# Designing an antibody Fv against a cyanobacterial-group toxin

The target is a toxin from the Cyanobacteriota/Melainabacteria group: MSRLKFANTARKDLQQIHDFISEDNEVAAERVIDSLESRCRTLVDMPHVGRKRDELAPGLRSVTQGNYVILYISTASGVFIVRVLHSKMDIENIPLFDS

The starting Fv, with heavy (HC) and light (LC) chains each numbered sequentially: VH: QVQLQQSGAELVKPGASVKLSCKASGYTFTSFAMYWVKQRPGQGLEWIGEINPKDGKTNFNEKFKSKATLTVDKSSSTAYMQLSSLTSEDSAVYYCTRGFVFYYWGQGTLVTVSA VL: DIQMTQSPASLSVSVGETVTITCRASENIDDEIAWYQQKQGKSPQLLVYAAEYVIDGVPSRFSGSGSGTQYSLKINSLQSEDFGSYYCQHLYSSPYTFGGGTKLEIK

Folding the sequences together gives this model.
């Protein structure tokens, strides 16, 4: 059965996105997070839809949702979300597994 | 294509310092963190720390924080690790490896600390 | 810090046998584990990350599995080129500690 999992850093990314937006608009923050999570759930059904990003890491793919880029891999058991970053951010300079 | 070329073996005396290099090629140097790993002879691997080459920020395993200093030279695409106050415990092979996951590794530099 | 307890420390096996190496994390690492092969005198080589993502070019006889705190690397039908040392590593949080290693020797 295919599963959706989030790396520790991806969970932190989503929290930071929520916190940033909610300073001005809590309803907007919840809508953005819901849209990002919904986008991630669609990847379970179509895991190869994302652009290949092997230059970042073997097997990595990306999709966009609004102003955000979702970095993920597809595994035999499902989809593993590695990061969720703002599209204006230089994603290549952010360590993938930083705490 | 992507290559991490490390400096040659070092034979050094206790109390001295040594500076190891890791020259990167085949990718944009400032786009990936560089990590350092220690392996004592016949023993396992220890994560030392990392440096973000864009801004020079570092993060260390607390065990190595006072032992190792990490720097980069963007113009030569080279990362450096300086080991200070060497003891026999520092005799090891030291690897650099490029972040995200640890897929690309240097060939290792042997450091031997001997009186 | 998260400790990785790897077992066995060494294993003597024949070509064609199936081998399972295990790592137990001291706390949940949510599949953020990698497996490496190291031949004597060489750098480690990544085999598997994210618990079960096998790197392109790694033979299909290698597989990773597990969840939570318990993870395994399995080698089906061992070949002569598979002898060497194997390490797990968690990538969950700094410091990114390694297991103690498993030396795989020909019997």
């Amino acid at each position: 059965m295919s599963r959706l999992k989030f790396a520790n850093t991806a969970r932190k990314d989503l929290q930071q996105i929520h916190d940033f937006i909610s300073e001005d608009n809590e309803v907007a923050a919840e809508r953005v997070i819901d849209s990002l999570e919904s986008r991630c759930r669609t990847l379970v059904d179509m895991p190869h839809v994302g652009r290949k990003r092997d230059e970042l890491a073997p097997g990595l793919r990306s999709v966009t949702q609004g102003n955000y880029v979702i970095l993920y891999i597809s595994t035999a058991s499902g989809v593993f979300i590695v990061r969720v970053l703002h599209s204006k951010m230089d994603i290549e300079n952010i360590p993938l597994f930083d705490s | 294509q992507v290559q991490l070329q490390q400096s040659g073996a070092e034979l050094v005396k206790p109390g001295a310092s040594v500076k190891l290099s890791c020259k990167a090629s085949g990718y944009t140097f400032t786009s990936f963190a560089m990590y350092w790993v220690k392996q004592r002879p016949g023993q396992g691997l220890e994560w030392i720390g990392e440096i973000n080459p864009k801004d020079g920020k570092t993060n260390f395993n607390e065990k190595f924080k006072s032992k190792a200093t990490l720097t980069v030279d963007k113009s030569s695409s080279t990362a450096y690790m300086q080991l200070s106050s060497l003891t026999s415990e520092d005799s090891a092979v030291y690897y650099c490896t490029r972040g995200f996951v640890f897929y690309y590794w240097g060939q290792g530099t042997l450091v031997t600390v001997s009186a | 810090d998260i400790q990785m307890t790897q077992s066995p420390a060494s294993l003597s096996v024949s070509v064609g046998e199936t081998v399972t190496i295990t790592c137990r994390a001291s706390e949940n690492i949510d599949d953020e584990i990698a497996w490496y092969q190291q031949k004597q005198g060489k750098s480690p080589q990544l085999l598997v990350y994210a618990a079960e993502y096998v790197i392109d070019g790694v033979p299909s006889r290698f597989s990773g599995s597990g969840s939570g705190t318990q993870y395994s690397l399995k080698i089906n039908s061992l070949q002569s080129e598979d002898f060497g040392s194997y390490y797990c590593q968690h990538l969950y949080s700094s410091p990114y500690t390694f297991g103690g290693g498993t030396k795989l020797e020909i019997k």

All structures and binding effects described here are computer predictions, not measurements.

## CDR-L1 and CDR-L2

What happens with LC I33L? The mutation is predicted to be tolerated, and the starting design remains the parent. Neither isoleucine nor leucine makes lasting contact with the target from this CDR-L1 position, so exchanging the isomers probably leaves the binding surface much as it was.

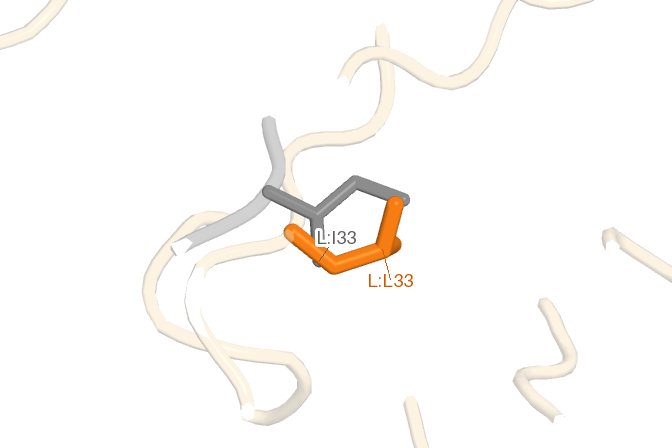
LC I33L, with no target residue near enough to draw; close-ups show the old side chain in gray, the new one in orange and target residues in blue. Each close-up shows one of several predicted models, with close polar atoms joined by dashes; only those that persist from model to model count as bonds in the text.

How does LC I55W fare? Predicted binding is weaker, so isoleucine stays. Both side chains rest against target P58 from CDR-L2, but with tryptophan, LC Y49 loses its hydrogen bond to the P58 backbone and LC Y53 loses touch with that proline. The bulky indole seems to disturb its neighbours, and a new salt bridge from LC D30 to target K5 does not compensate.

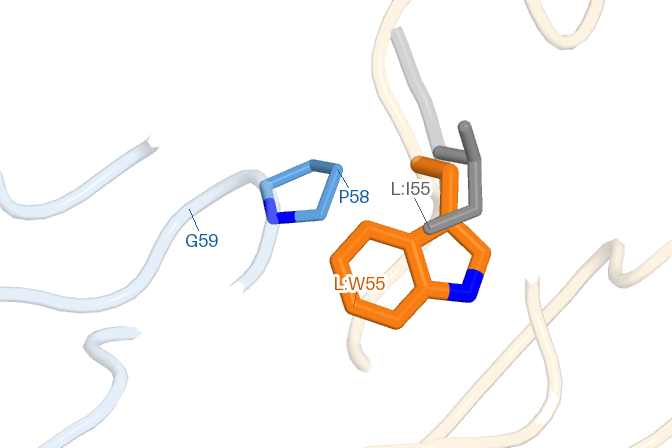
LC I55W beside target P58 and G59.

What about the nearby LC Y53S? It is predicted to destabilize the complex greatly and is dropped. The tyrosine lies across target P58, G59 and I73, whereas serine only grazes I73, S74 and T75. LC I55 also leaves P58, and the salt bridge to target K5 passes from LC D31 to LC D30. Serine keeps a hydroxyl but cannot cover a nonpolar patch, which suggests that the broad ring is what matters.

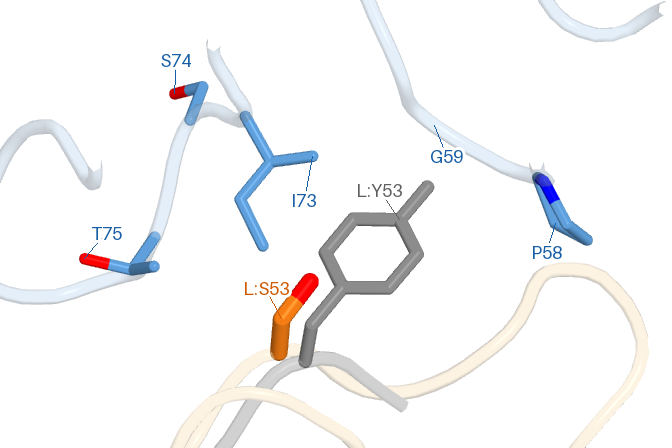
LC Y53S with target P58, G59, I73, S74 and T75.

## CDR-H3 and the light-chain loops

What does HC F100T/Y103F do in CDR-H3? The modelled interaction is about as strong as before, and the parent stands. HC F100 touches target L60, V82 and L96; threonine keeps L96 and adds a hydrogen bond to the backbone of target L56, perhaps offsetting the lost nonpolar contact. At HC 103, the ring meets target P58 with or without its hydroxyl.

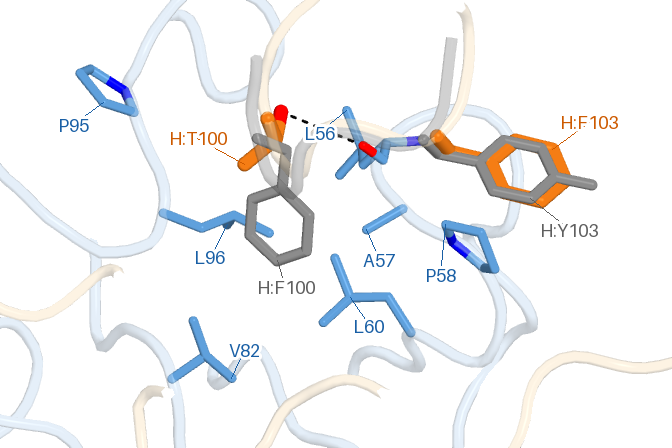
HC F100T/Y103F among target L56, A57, P58, L60, V82, P95 and L96.

How does the complex respond to LC A50I? Predicted binding is stronger, and this mutant becomes the parent. The CDR-L2 alanine reaches only target F80, while isoleucine reaches both F80 and F97. The larger nonpolar side chain probably fills space between these rings, linking a strand of the target to its C-terminal tail.

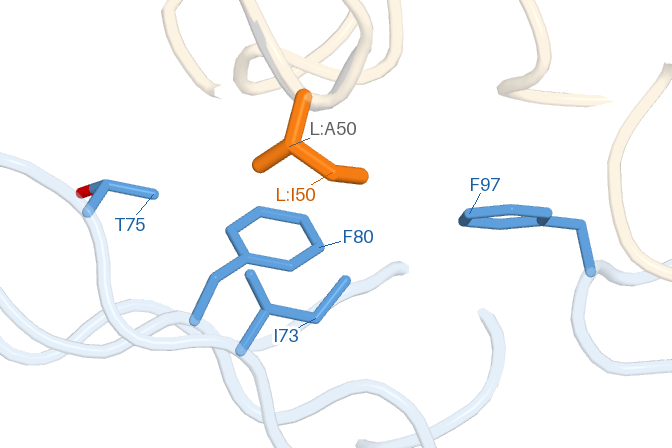
LC A50I with target I73, T75, F80 and F97.

What follows from HC F100Y with LC D30E/I50Q/Y92H? The combination is predicted to be very damaging and is discarded. In the current parent, HC F100 contacts target L56, E92, I94 and L96; tyrosine retains only L96. LC Q50 meets target I73 and F80 but misses F97, and LC E30 preserves the salt bridge to target R11. In CDR-L3, LC H92 merely brushes target N8, giving up the tyrosine's hydrogen bonds to N8 and R11. LC E32 also loses target A7 and N8. With losses so widespread, no single mutation can be blamed.

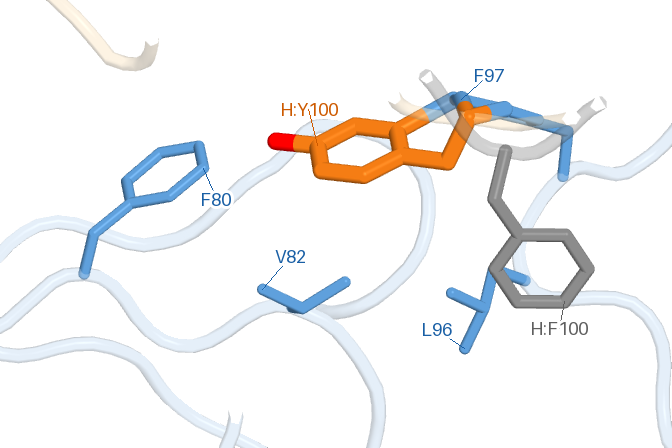
HC F100Y near target F80, V82, L96 and F97, with the old binder superimposed on the new pose.

Does LC D30E/E32D, which exchanges acid lengths in CDR-L1, make a difference? The modelled interaction gets weaker, so both original residues stay. LC 30 pairs with target R11 either way. LC E32 lies against target A7, F80 and F97 and hydrogen-bonds to the N8 backbone, while aspartate hardly reaches F80. The shorter acid may leave its charge near nonpolar surface without a partner, though the two mutations are not separated here.

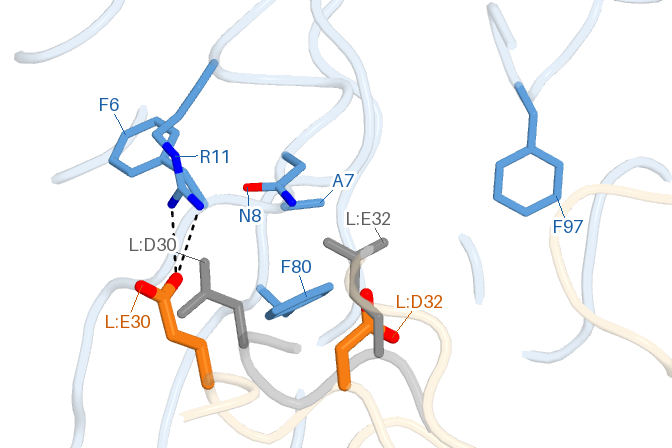
LC D30E/E32D with target F6, A7, N8, R11, F80 and F97.

And HC A33N/F100T? Predicted binding hardly changes, and neither mutation is kept at this point. In CDR-H1, asparagine just reaches target P95, where alanine had no lasting contact. HC T100 holds only target L96 from the phenylalanine's patch, but HC V101 gains target P58 and LC Y49 gains target F97. These adjustments may balance the loss.

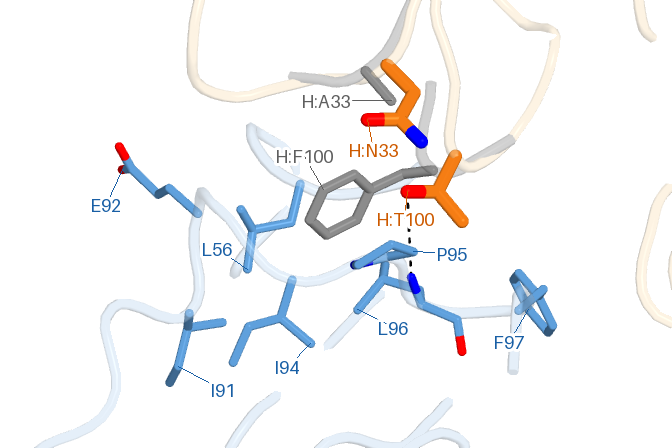
HC A33N/F100T with target L56, I91, E92, I94, P95, L96 and F97.

What is the effect of shortening the CDR-L2 acid through LC E52D? It is predicted to be neutral, leaving the parent unchanged. Like glutamate, aspartate hydrogen-bonds to target T75 and S77, including the S77 backbone, while its close packing shifts from those residues to A76. Either length evidently reaches this loop's hydrogen-bond donors.

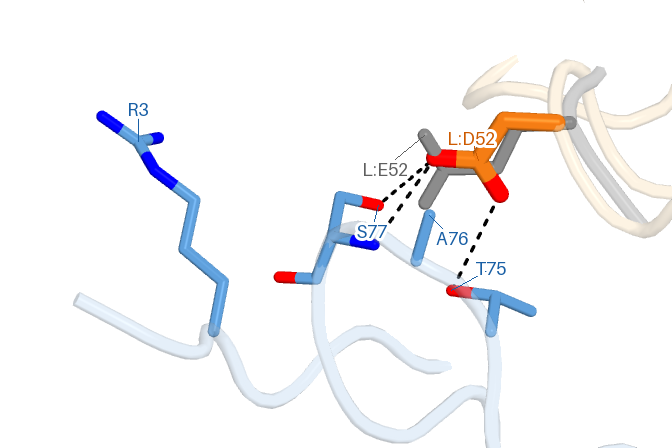
LC E52D beside target R3, T75, A76 and S77.

How does HC F100R with LC I50G turn out? Predicted binding is far weaker, and the mutant is set aside. The parent's phenylalanine contacts target L56, E92, I94 and L96, and its isoleucine contacts target F80 and F97. The mutant cannot be placed reliably on the target, so its contacts are unknown. Putting a charge into a largely nonpolar patch and stripping away the side chain beside target F80 could each contribute.

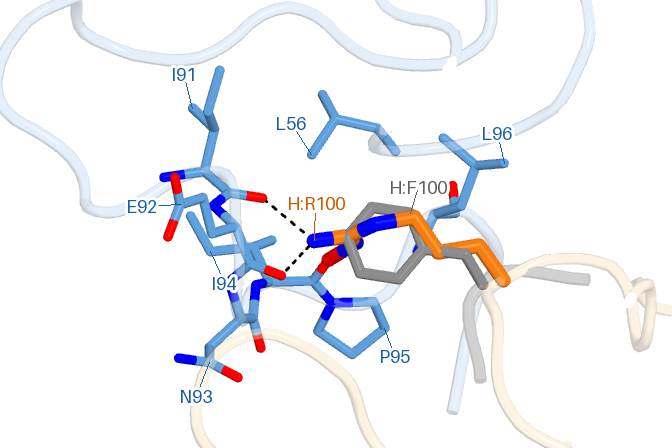
HC F100R with target L56, I91, E92, N93, I94, P95 and L96.

What if LC E32A removes an acid altogether? This is predicted to be tolerated, though the parent keeps glutamate. Alanine gives up target A7, N8, F80 and F97, while LC Y49, I50 and Y53 pick up target F97, I73 and T75, respectively. Lost glutamate contacts alone therefore seem insufficient to explain LC D30E/E32D. A poorly placed charge may cost more than no charge, or LC D30E may have contributed.

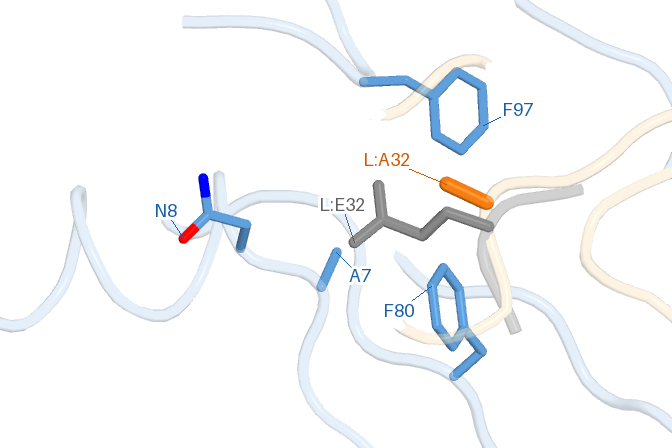
LC E32A with target A7, N8, F80 and F97.

## CDR-L3 and the loops around it

What comes of HC F100T/V101P together with LC E52D/Y96N? The set is predicted to stabilize the complex, and all four mutations pass into the new parent. HC T100 only skims target L96 and F97, and HC P101 touches target P58 where valine touched F97. LC D52 maintains the hydrogen bonds to target T75 and S77. In CDR-L3, LC Y96 bonded to the backbones of target D98 and S99; asparagine keeps the D98 bond and still rests against S99.

Meanwhile, HC Y35 gains a hydrogen bond to target S99, and the HC T30 backbone gains one to target N93. Smaller side chains may let the target's tail settle against the heavy chain. LC E52D was neutral alone, but the predicted gain cannot be assigned to any one mutation.

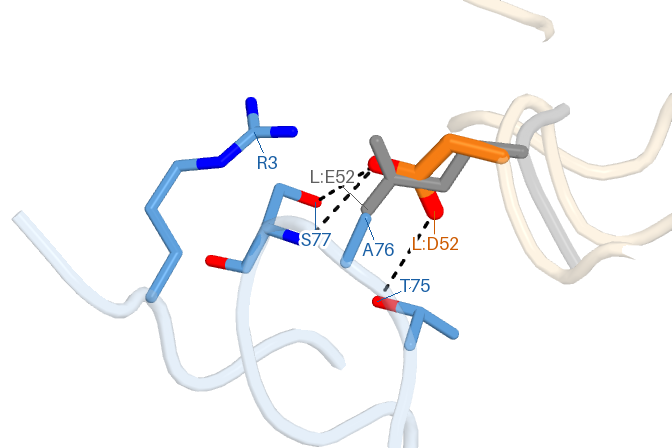
LC E52D, one mutation of this set, with target R3, T75, A76 and S77.

What does a positive charge do in LC N96R? The modelled interaction gets weaker, and asparagine is retained. Arginine forms a salt bridge with target D98, but gives up the bond to its backbone and the contact with S99. The hydrogen bonds from HC Y35 to target S99 and HC T30 to target N93 vanish too. The long side chain probably shifts the tail, costing more than the charge pair returns.

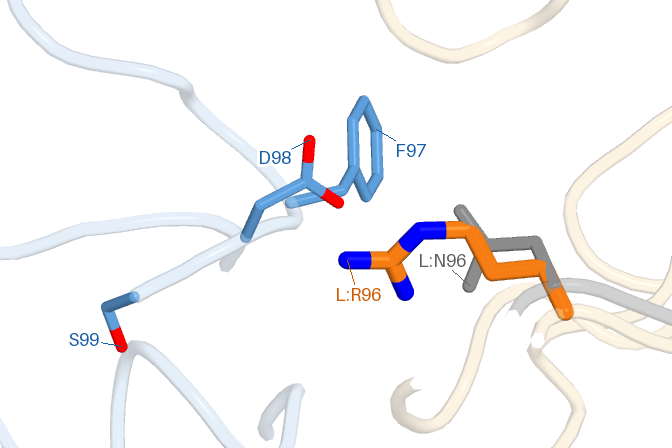
LC N96R with target F97, D98 and S99.

Back in CDR-L2, how does LC D52S compare? Predicted binding is about the same, and aspartate stays. Serine only brushes target T75, A76 and S77, without the acid's hydrogen bonds, and HC P101 slips off target P58. The contacts do not explain the neutral result, although hydrogen bonds that compete with water often bring little net benefit.

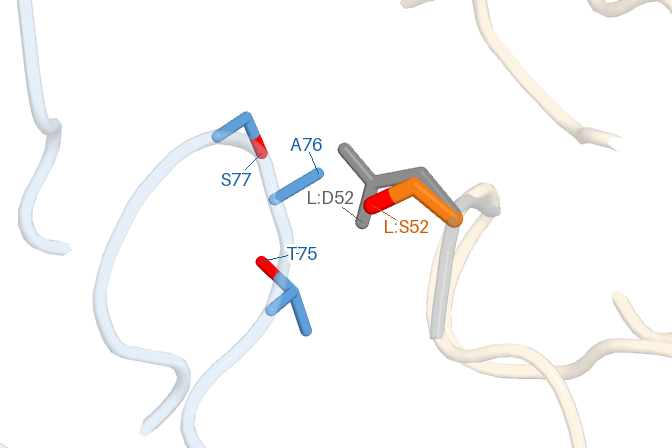
LC D52S beside target T75, A76 and S77.

## CDR-H1 and its partner loops

Where does HC S31L/R98Y with LC Y53F/Y92R lead? It is predicted to be damaging, so the parent is kept. HC L31 still touches target E92 but cannot make serine's hydrogen bond, and HC Y98 loses arginine's faint contact with target E55. LC F53 preserves the tyrosine's contacts with target P58, G59, I73 and T75. LC R92 stays against target N8 but brings positive charge close to R11. That repulsion and the lost hydrogen bond are plausible causes, though neither is isolated.

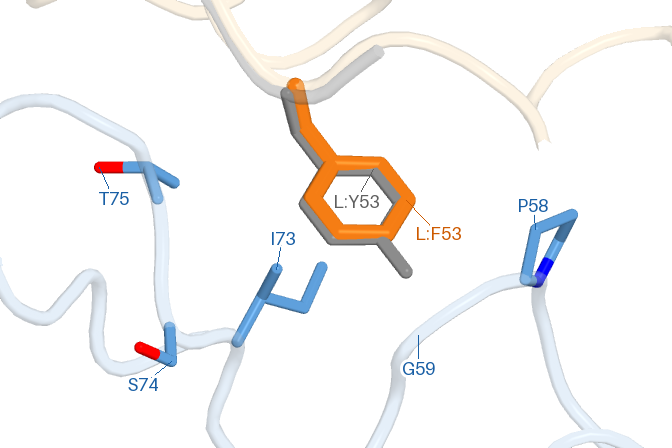
LC Y53F, one mutation of this set, with target P58, G59, I73, S74 and T75.

What happens when HC A33N/Y103F brings two earlier mutations together? The pair is predicted to be advantageous and becomes the parent. HC N33 again just reaches target P95, unlike alanine, and HC F103 keeps the ring on target P58. Elsewhere, HC P101 moves from P58 to target F97, HC T100 settles against F97, and LC S94 gains a hydrogen bond to the target S99 backbone. The benefit may therefore come indirectly, from a better-seated tail. Each mutation appeared in a neutral pair on an earlier parent, so context seems to matter.

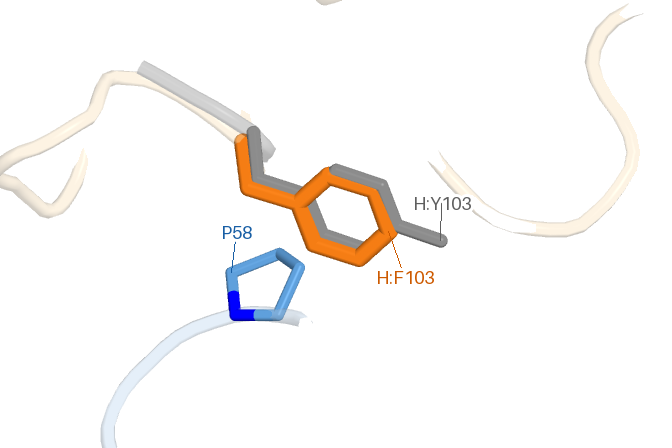
HC Y103F, one mutation of this pair, against target P58.

How does HC E50S/T100D with LC D30F/D31G perform? Predicted binding holds about level, and the set is not adopted. HC S50 loses glutamate's hydrogen bond to target S99. LC F30 leans on target R11 in place of a salt bridge, and LC G31 abandons the salt bridge to target K5. However, where threonine simply touched target F97, HC D100 hydrogen-bonds to the backbones of L96 and F97. These bonds may offset the losses, or the salt bridges may contribute little.

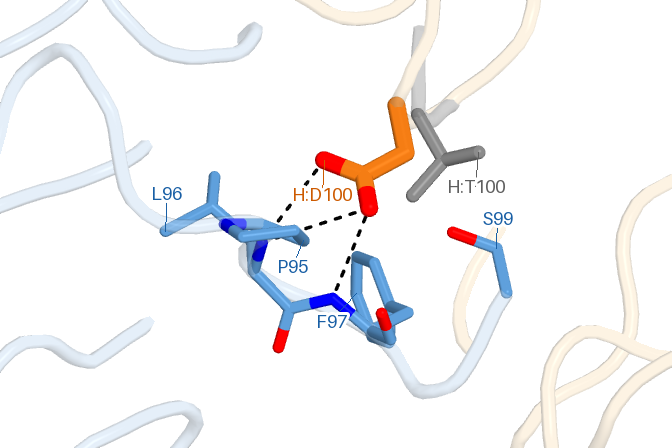
HC T100D, one mutation of this set, with target P95, L96, F97 and S99.

What results from HC Y35Q/K54Y/P101F with LC E32F? The modelled interaction gets much weaker, and the parent stays. HC Q35 loses tyrosine's hold on target S99, and HC E50 and N59 lose contacts there as well. In CDR-H2, HC Y54 still touches target N93 but lacks lysine's salt bridge to D90. HC F101 adds target A57 to the proline's F97 contact, while LC F32 keeps target A7 and F80 and adds F97, but loses the N8 backbone bond. The extra rings apparently cannot make up for lost polar anchors and may crowd the tail, though their individual effects are unknown.

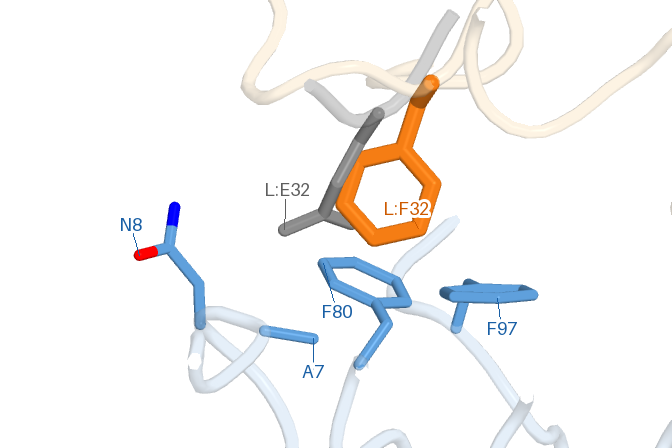
LC E32F, one mutation of this set, with target A7, N8, F80 and F97.

## The whole interface

The best design carries HC A33N/F100T/V101P/Y103F and LC A50I/E52D/Y96N. Its predicted binding is far stronger than that of the starting Fv, and its interface is modelled with confidence.

Its sequence is: VH: QVQLQQSGAELVKPGASVKLSCKASGYTFTSFNMYWVKQRPGQGLEWIGEINPKDGKTNFNEKFKSKATLTVDKSSSTAYMQLSSLTSEDSAVYYCTRGTPFFYWGQGTLVTVSA VL: DIQMTQSPASLSVSVGETVTITCRASENIDDEIAWYQQKQGKSPQLLVYIADYVIDGVPSRFSGSGSGTQYSLKINSLQSEDFGSYYCQHLYSSPNTFGGGTKLEIK

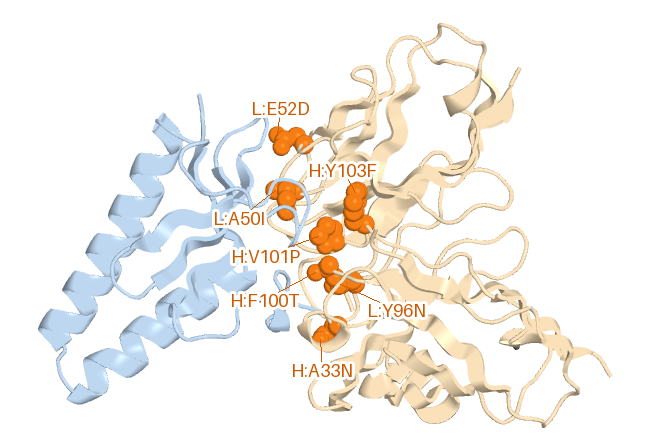
The final complex, with the target in pale blue, the binder in pale orange and side chains that differ from the start as orange spheres.

What does this target want from a binder? The predictions favor well-fitted nonpolar cover for target P58, I73, F80 and F97. The clearest evidence supports isoleucine at LC 50, between target F80 and F97, and an aromatic ring at LC 53, over target P58, G59 and I73. LC Y49, LC I55 and HC F103 complete the surface around target P58.

Along the target's tail, the predictions favor compact residues as a group: HC T100 and P101 against target F97, and LC N96 at the target D98 backbone. They also favor keeping the polar network in which HC Y35, HC N59 and LC S94 hold target S99, while HC T30, S31 and K54 meet target N93, E92 and D90. LC 32 accepts glutamate or alanine, and LC 52 accepts either acid or serine.

The predictions argue against tryptophan at LC 55, serine at LC 53 and arginine at LC 96, even though the last makes a salt bridge. From combined mutants only, they also caution against a polar or missing side chain at LC 50, tyrosine or arginine at HC 100, aspartate at LC 32 and positive charge beside target R11.